The target is a PqqD family peptide modification chaperone from Actinomycetota.

Target sequence: MKTADDRAVEWVDDEAVVLNPETGDLHYLNAQAAIVYALILEHGYEGGLAEARRMFGAEKGFEGQLAELLADMVERGLLVDG

Starting nanobody, numbered sequentially along the chain: EVQLVESGGGLVQPGGSLRLSCAASGFTIDDYAMAWFRQAPGKEREGVSGIRVSRGSTYYADSVKGRFTISSDNAKNTVYLQMNSLRPEDTAVYYCARVDIFDGKKFNVGTFDYWGKGTLVTVSS

Predicted structure:
Amino acid sequence: MKTADDRAVEWVDDEAVVLNPETGDLHYLNAQAAIVYALILEHGYEGGLAEARRMFGAEKGFEGQLAELLADMVERGLLVDG
Amino acid sequence: EVQLVESGGGLVQPGGSLRLSCAASGFTIDDYAMAWFRQAPGKEREGVSGIRVSRGSTYYADSVKGRFTISSDNAKNTVYLQMNSLRPEDTAVYYCARVDIFDGKKFNVGTFDYWGKGTLVTVSS
């Protein structure tokens, strides 16, 4: 898994907006989702998830919430095989 | 029941100004993020500007920064796009869209779930 190429990312305060140039869709990520996405952009999929687990991993229900977020990102084309 | 109606498009000379309006019904814009997109003939739709209405936070595509201003009026449930210093390349159909942000989740991804029909802006001599 990796972030899709050609995505433009813009930050507004602590939230993010990600443009998919292939579809023209615009996606909003709340603050915590934006952090996870940025970590994957910076460190790659495995490295980014490792960092996310370091930051949020003690929080109740984190792994389930992360799985939902990743599925949402795949559905919207923010994460792709690769 | 959710509707977005754009208005204010028209023909304007290069260097001119227009103000677009997006009147929303069926929901309260303060609960959402709103955005303007545009699509020129034969081109892909592109994002122009957006606003998180409750926070007043705004963002702009690089191609329009300094020339366009997004704003909102909660009393009128309306979002505006003030377009100054218009150029021929700004010619497009401009669309207003709502972003669906799910409060209550720790990790949320929003999607544009409703779109207006668009208003045509033509910048030509």

All structures and binding effects described here came from computation rather than measurement.

The first variant changed the binder's Asn108 to Val and Val109 to Lys, both in CDR3. According to the prediction, it bound worse than the template, the best design so far. Asn108 had made backbone hydrogen bonds with target Asn30, while Val109 lay against target Asp72 and Arg76. No reliable pose emerged, so repulsion between lysine and Arg76 was only a possible explanation.

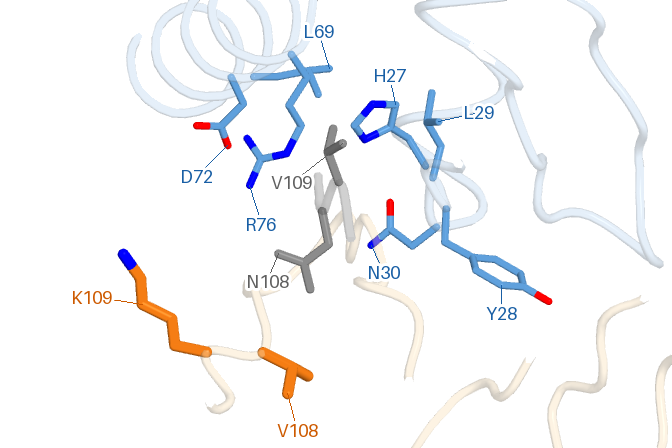
Val109 to Lys and Asn108 to Val, overlaid on the earlier pose near target Asn30, Asp72 and Arg76, with old side chains gray, new ones orange and target residues blue. These views use one predicted model apiece and draw its polar contacts as dashes; the description keeps to bonds found in a majority of the models.

Taken together, Phe107 to Trp, Val109 to Tyr and Phe112 to Tyr in CDR3 appeared to disfavor predicted binding. Phe107 had occupied a largely nonpolar helical pocket including target Ala33, Val36, Phe62 and Leu69, and Phe112 had rested on target Leu26. The larger side chains may have crowded these sites, but the variant's placement was uncertain.

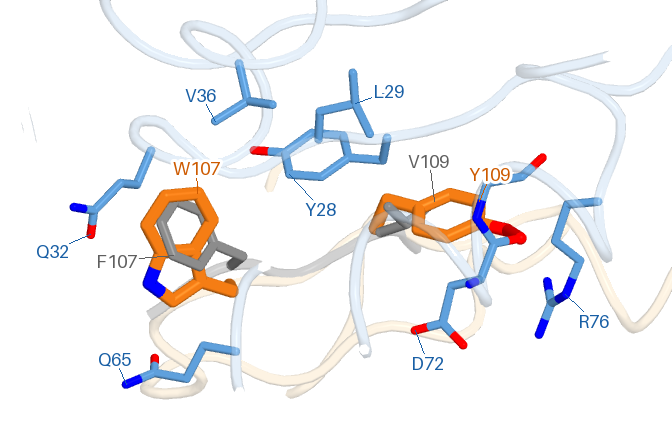
Phe107 to Trp and Val109 to Tyr near target Gln32, Val36, Met73 and Arg76.

After Val99 to Leu, Phe107 to Ile and Gly110 to Asp in CDR3, predicted binding was weaker. Val99 had touched target Tyr28, and Gly110 had paired with that residue's backbone. Isoleucine kept position 107 nonpolar but shortened its reach into the pocket. Without a dependable pose, the causes could not be separated.

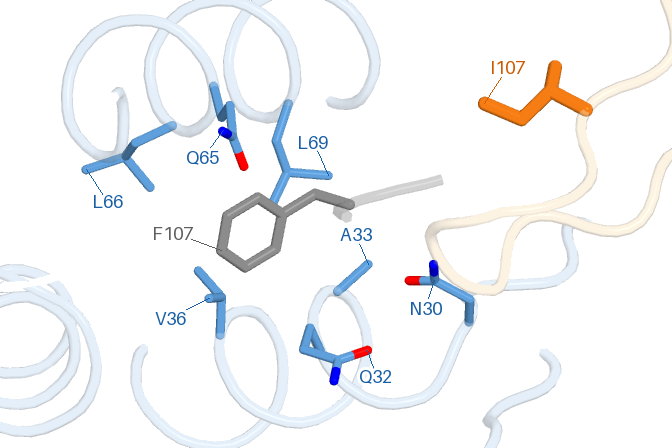
Phe107 to Ile, overlaid on the earlier pose near target Ala33, Val36 and Leu69.

Changing Thr111 to Pro and Phe112 to Asn in CDR3 made the modelled nanobody bind worse. Proline lacked the hydroxyl with which Thr111 could hydrogen-bond to target Arg76, and asparagine offered little nonpolar surface to target Leu26. The new contacts remained unresolved.

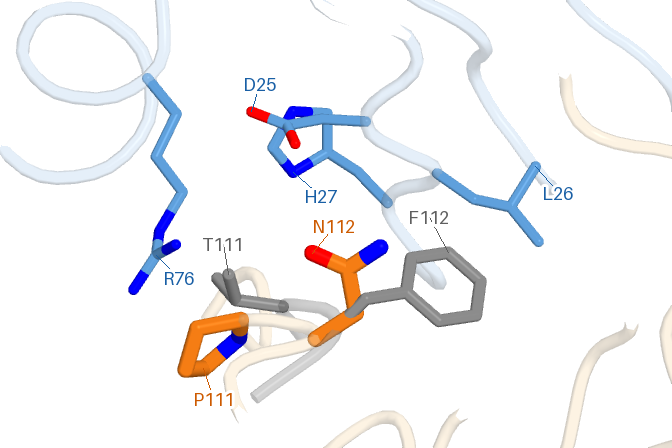
Phe112 to Asn and Thr111 to Pro near target Leu26, His27 and Arg76.

The variant with Phe107 to Ile and Gly110 to Ile was predicted to bind worse than the template. Isoleucine branches close to the backbone, which may have suited neither the pocket around target Leu69 nor the pairing with target Tyr28. No trustworthy pose was available to check this.

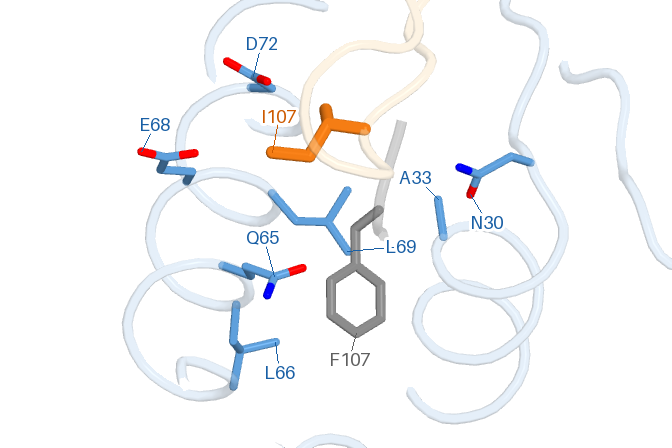
Phe107 to Ile near target Ala33, Gln65, Leu66 and Leu69.

As a set, Asn108 to Arg, Gly110 to Asp and Phe112 to Leu appeared unfavorable in the prediction. They put charges into the stretch that had bonded to target Asn30 and Tyr28, and removed the ring beside target Leu26. How this variant sat on the target was unclear.

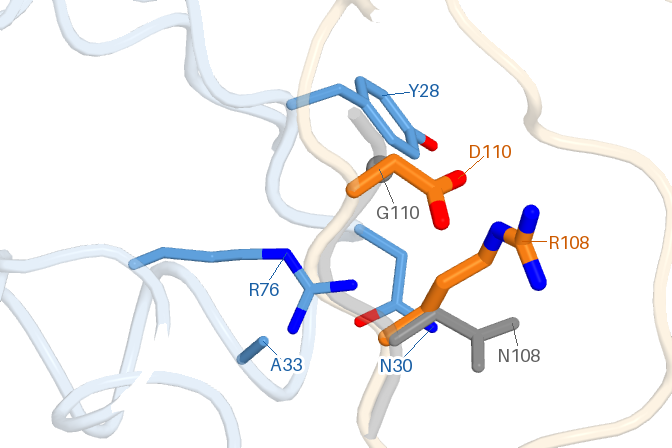
Asn108 to Arg and Gly110 to Asp near target Tyr28, Asn30 and Arg76.

Computed binding after Phe107 to Gln, Val109 to Trp and Phe112 to His was weaker. Glutamine offered a polar amide to the target's nonpolar pocket, tryptophan added bulk beside target Asp72 and Arg76, and histidine made position 112 more polar. Any of these could have contributed, since no convincing pose was found.

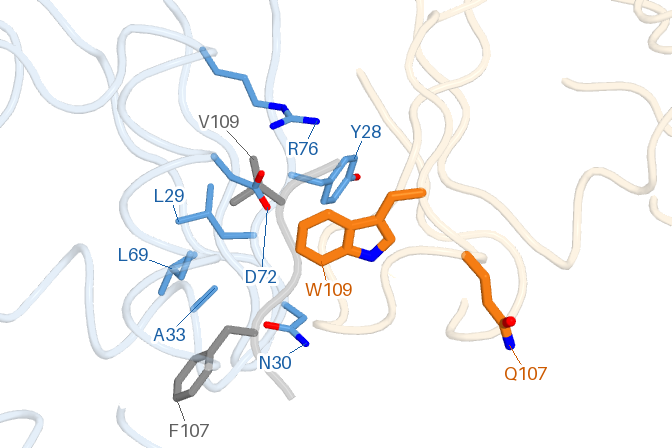
Phe107 to Gln and Val109 to Trp, overlaid on the earlier pose near target Ala33, Leu69 and Arg76.

The CDR3 mutations Lys105 to Arg, Lys106 to Ser and Thr111 to Glu lowered predicted binding. The lysines had formed salt bridges with target Glu68 and Glu59, respectively. Arginine kept its site positive, serine removed a charge, and glutamate might have paired with target Arg76, but the pose was too uncertain to tell.

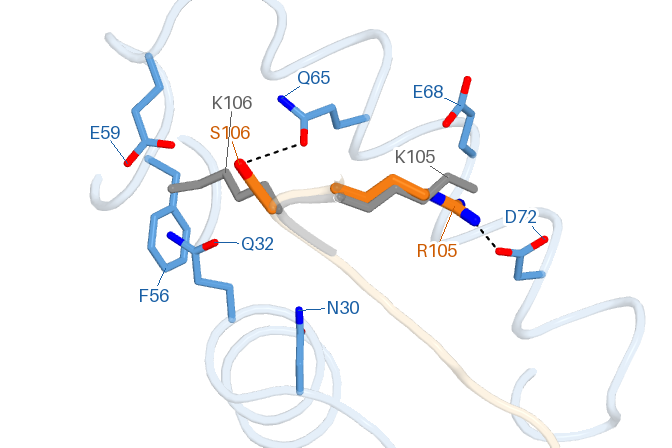
Lys106 to Ser and Lys105 to Arg near target Glu59, Gln65 and Glu68.

With Tyr59 to Phe in CDR2 and Asn108 to Ser in CDR3, the prediction was for better binding than the starting design. Tyr59 had touched target Val12, whereas Phe59 also reached Val17 and Leu26, so losing the hydroxyl plausibly suited this nonpolar strand surface. Ser108 preserved the contacts with target Asn30. The pair became the template despite losing Thr111's hydrogen bond to target Arg76 and bringing binder Asp62 near the like-charged target Glu10.

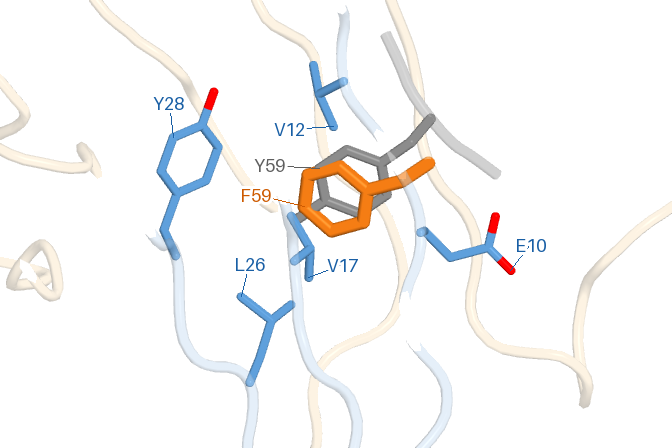
Tyr59 to Phe near target Val12, Val17 and Leu26.

Together, Arg52 to Tyr and Phe59 back to Tyr, both in CDR2, appeared roughly neutral for predicted binding. Position 52 lost its salt bridge to target Glu15. The pose shifted, and Tyr59 left the nonpolar patch to hydrogen-bond with Glu15, while framework Phe37 reached target Val17. Gains and losses may have cancelled, and the template was retained.

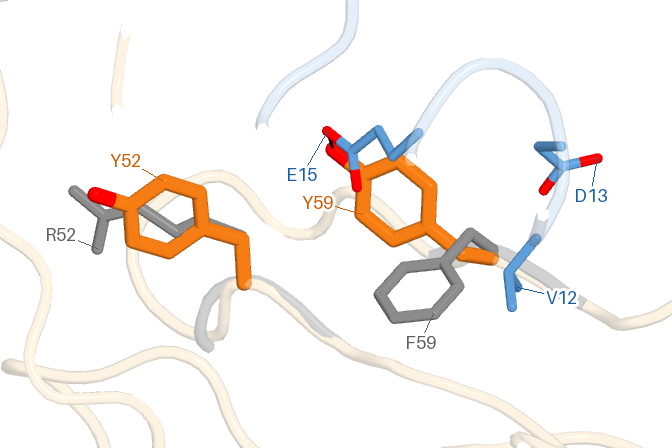
Phe59 to Tyr and Arg52 to Tyr near target Val12, Asp13 and Glu15, with the old binder overlaid on the new pose.

After Arg55 to His in CDR2 and Phe107 to Val in CDR3, predicted binding was much weaker. Arg55 had formed a salt bridge with target Asp13, which a mostly neutral histidine would struggle to replace, and valine probably underfilled the pocket. Neither idea could be checked against a reliable pose.

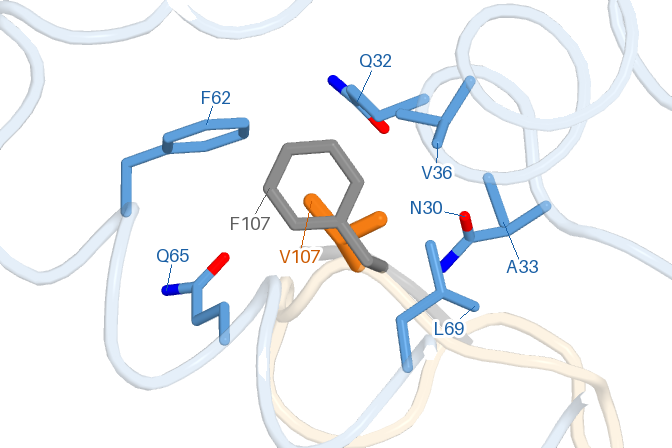
Phe107 to Val near target Ala33, Val36, Phe62 and Leu69.

Changing Phe107 to Thr and Thr111 to Leu made the nanobody bind far worse in the model. Thr111 had only grazed target Arg76, whereas Phe107 was extensively packed. A short, polar residue in the pocket was therefore the likelier cause, although the pose was unresolved.

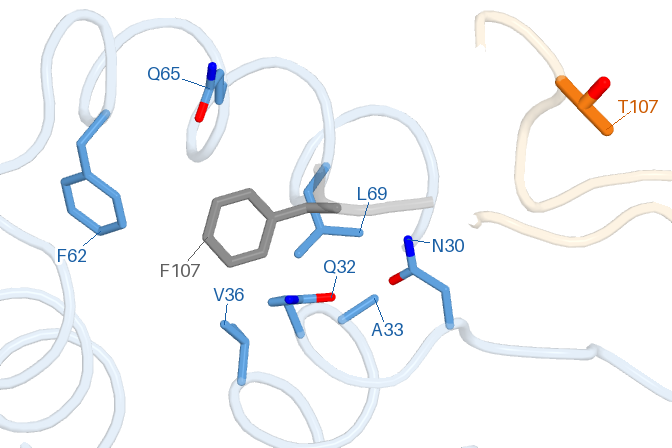
Phe107 to Thr, overlaid on the earlier pose near target Ala33, Phe62 and Leu69.

The variant with Lys106 to Ser and Gly110 to Asn was predicted to bind better than the template, and replaced it. Ser106 gave up the salt bridge to target Glu59, kept its backbone bond to Asn30 and gained a hydrogen bond to Gln65. Asn110 still paired with target Tyr28, and Val109 gained packing on target Met73. Since Ser106 had also appeared in a weaker variant, its accompanying mutations seemed to matter.

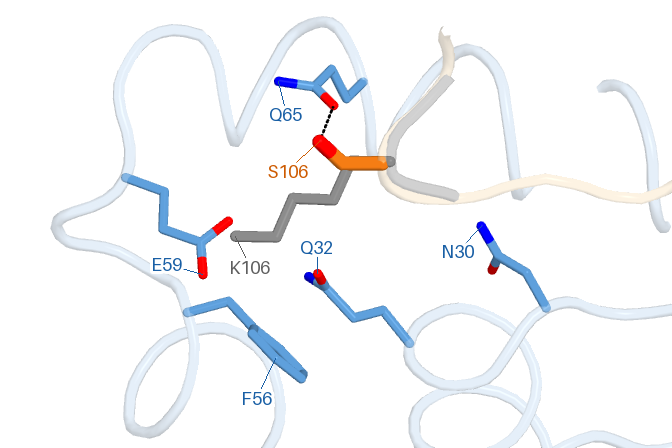
Lys106 to Ser near target Asn30, Glu59 and Gln65.

In combination, Ser57 to Asn in CDR2 and Ser108 to Arg in CDR3 strongly disfavored predicted binding. Asn57 lost the hydrogen bond to target Asp13. Arg108 kept the backbone bonds to target Asn30 but no longer packed against it, and Ser106 lost its bond to target Gln65. Small polar side chains may have fitted these sites better.

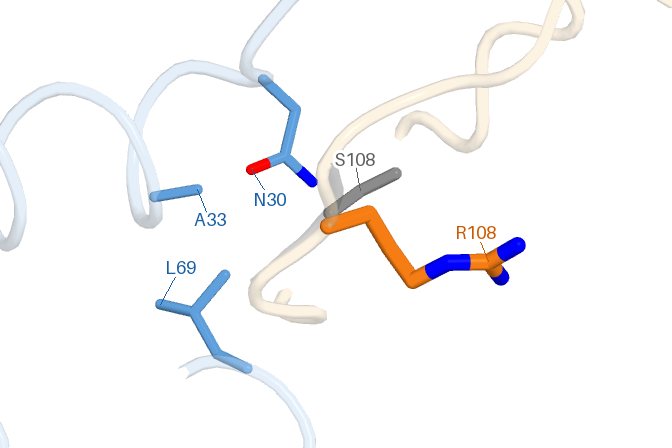
Ser108 to Arg near target Asn30, Ala33 and Leu69.

Modelled binding after Phe107 to Asp and Ser108 to Arg was far weaker, and no credible pose emerged. Burying a carboxylate where the ring had met target Val36, Phe62 and Leu69 would be costly. Arg108, present in other weakened variants, may have added to the loss.

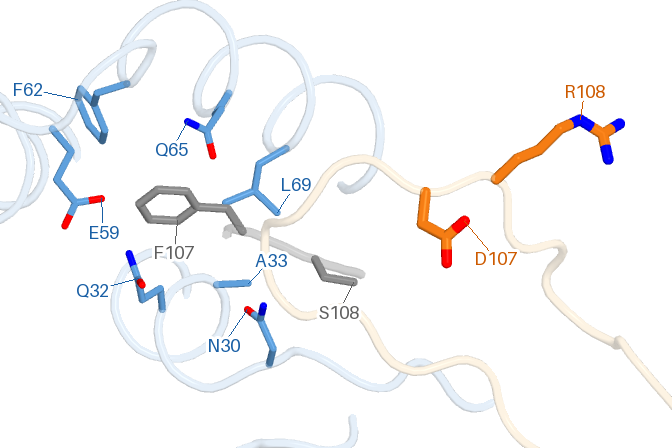
Phe107 to Asp and Ser108 to Arg, overlaid on the earlier pose near target Asn30, Phe62 and Leu69.

The mutations Phe107 to Met, Val109 to Ile and Phe112 to Val improved predicted binding and were all carried forward. Met107 lost target Val36 and Phe56 but reached Leu66, perhaps because its long, flexible, nonpolar chain adapted to the pocket. Ile109 retained target Leu29, Met73 and Arg76 while adding His27, Leu69 and Asp72. Val112 had no persistent contact, so the improved packing nearby may have outweighed losing its ring.

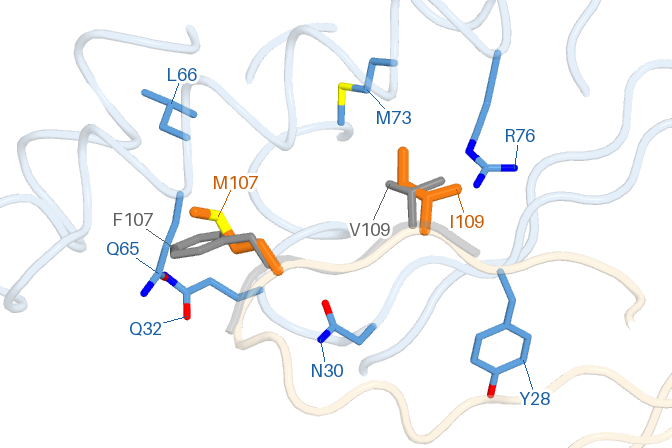
Phe107 to Met and Val109 to Ile near target Gln65, Leu66, Met73 and Arg76.

According to the prediction, Ala33 to Ser in CDR1 with Arg55 to Ser in CDR2 bound far worse than the template. The binder's Ser33 still touched target Tyr28 and added a hydrogen bond to it. Position 55, however, traded salt bridges with target Asp13, Asp14 and Glu15 for a hydrogen bond to Asp13. Losing positive charge beside this acidic turn was the likelier explanation.

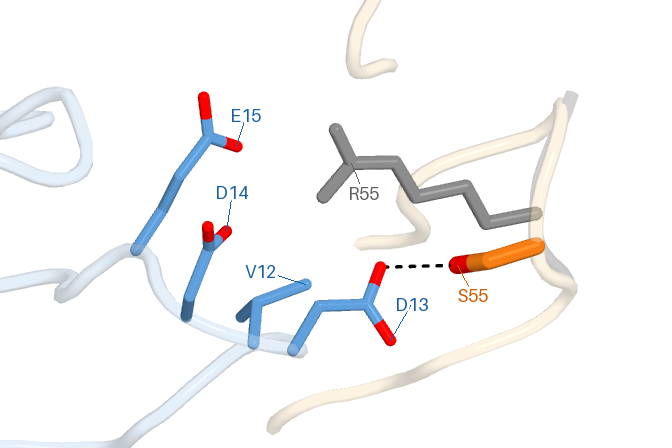
Arg55 to Ser near target Asp13, Asp14 and Glu15.

Taken together, Arg52 to Lys in CDR2 and Asp100 to Arg and Asn110 to Tyr in CDR3 appeared to favor predicted binding, giving a new template. Lys52 preserved the salt bridge to target Glu15. Tyr110 kept the backbone pairing with target Tyr28 and added packing against it, although Val99 lost that contact and Arg55 lost its bridges to target Asp14 and Glu15. Position 100 had no lasting contact before or after, but its charge reversal may have suited the acidic target.

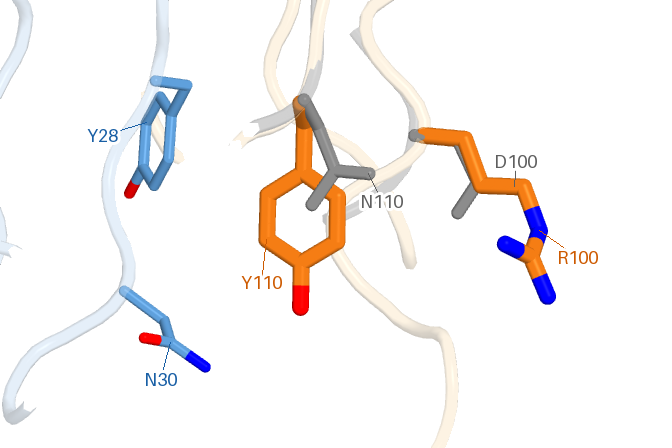
Asn110 to Tyr and Asp100 to Arg near target Tyr28 and Asn30.

After Lys52 to Pro in CDR2 and Ile101 to Leu in CDR3, predicted binding was much weaker. Pro52 touched target Val12 and Tyr28 but could not bridge to Glu15, while Leu101 lost its hold on Tyr28. Tyrosine at 52 had forfeited the same bridge with little net effect, so proline's backbone constraint or the lost packing at 101 may have mattered more.

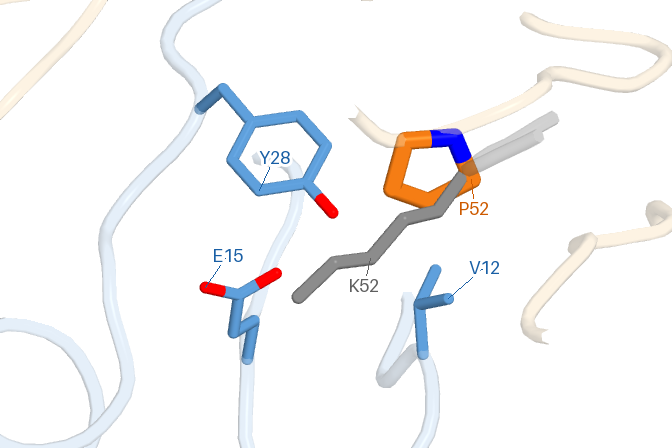
Lys52 to Pro near target Val12, Glu15 and Tyr28.

The best design overall carried Lys52, Phe59, Arg100, Ser106, Met107, Ser108, Ile109, Tyr110 and Val112. It was predicted to bind far better than the starting nanobody, with a confidently modelled interface.

Final sequence: EVQLVESGGGLVQPGGSLRLSCAASGFTIDDYAMAWFRQAPGKEREGVSGIKVSRGSTFYADSVKGRFTISSDNAKNTVYLQMNSLRPEDTAVYYCARVRIFDGKSMSIYTVDYWGKGTLVTVSS

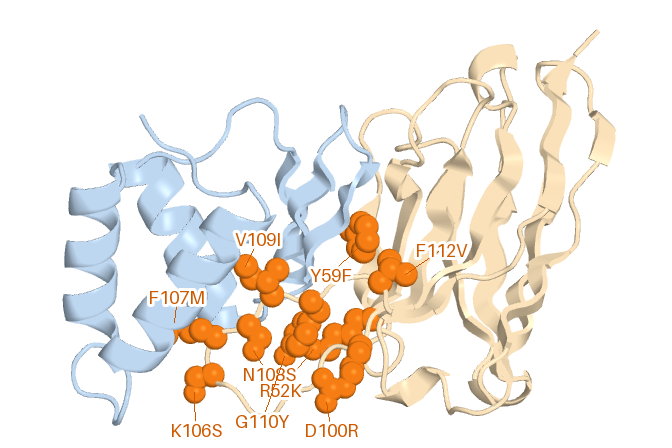
The final complex, with the target pale blue, the binder pale orange and side chains that differ from the start as orange spheres.

Because mutations always came in groups, the preferences at single positions remained inferences. The predictions favored a CDR3 that paired its backbone with target Tyr28 and Asn30 while packing against the neighboring helices. Position 107 did best with Met or Phe in the pocket around target Ala33, Phe62 and Leu69, and position 109 with a medium aliphatic residue, Ile, against target Leu29 and Met73. Small polar serines suited 106 and 108, while Tyr110, Ile101 and the binder's Ala33 packed around target Tyr28.

In CDR2, the predictions favored Phe59 on target Val12, Val17 and Leu26, Ser57 bonded to target Asp13, and positive side chains at 52 and 55 facing the acidic turn. The substitutions to avoid, judging from the weaker variants, were short, polar or oversized residues at 107, Lys or large aromatics at 109, Arg at 108, Asp or Ile at 110, Pro at 52, and loss of the positive charge at 55.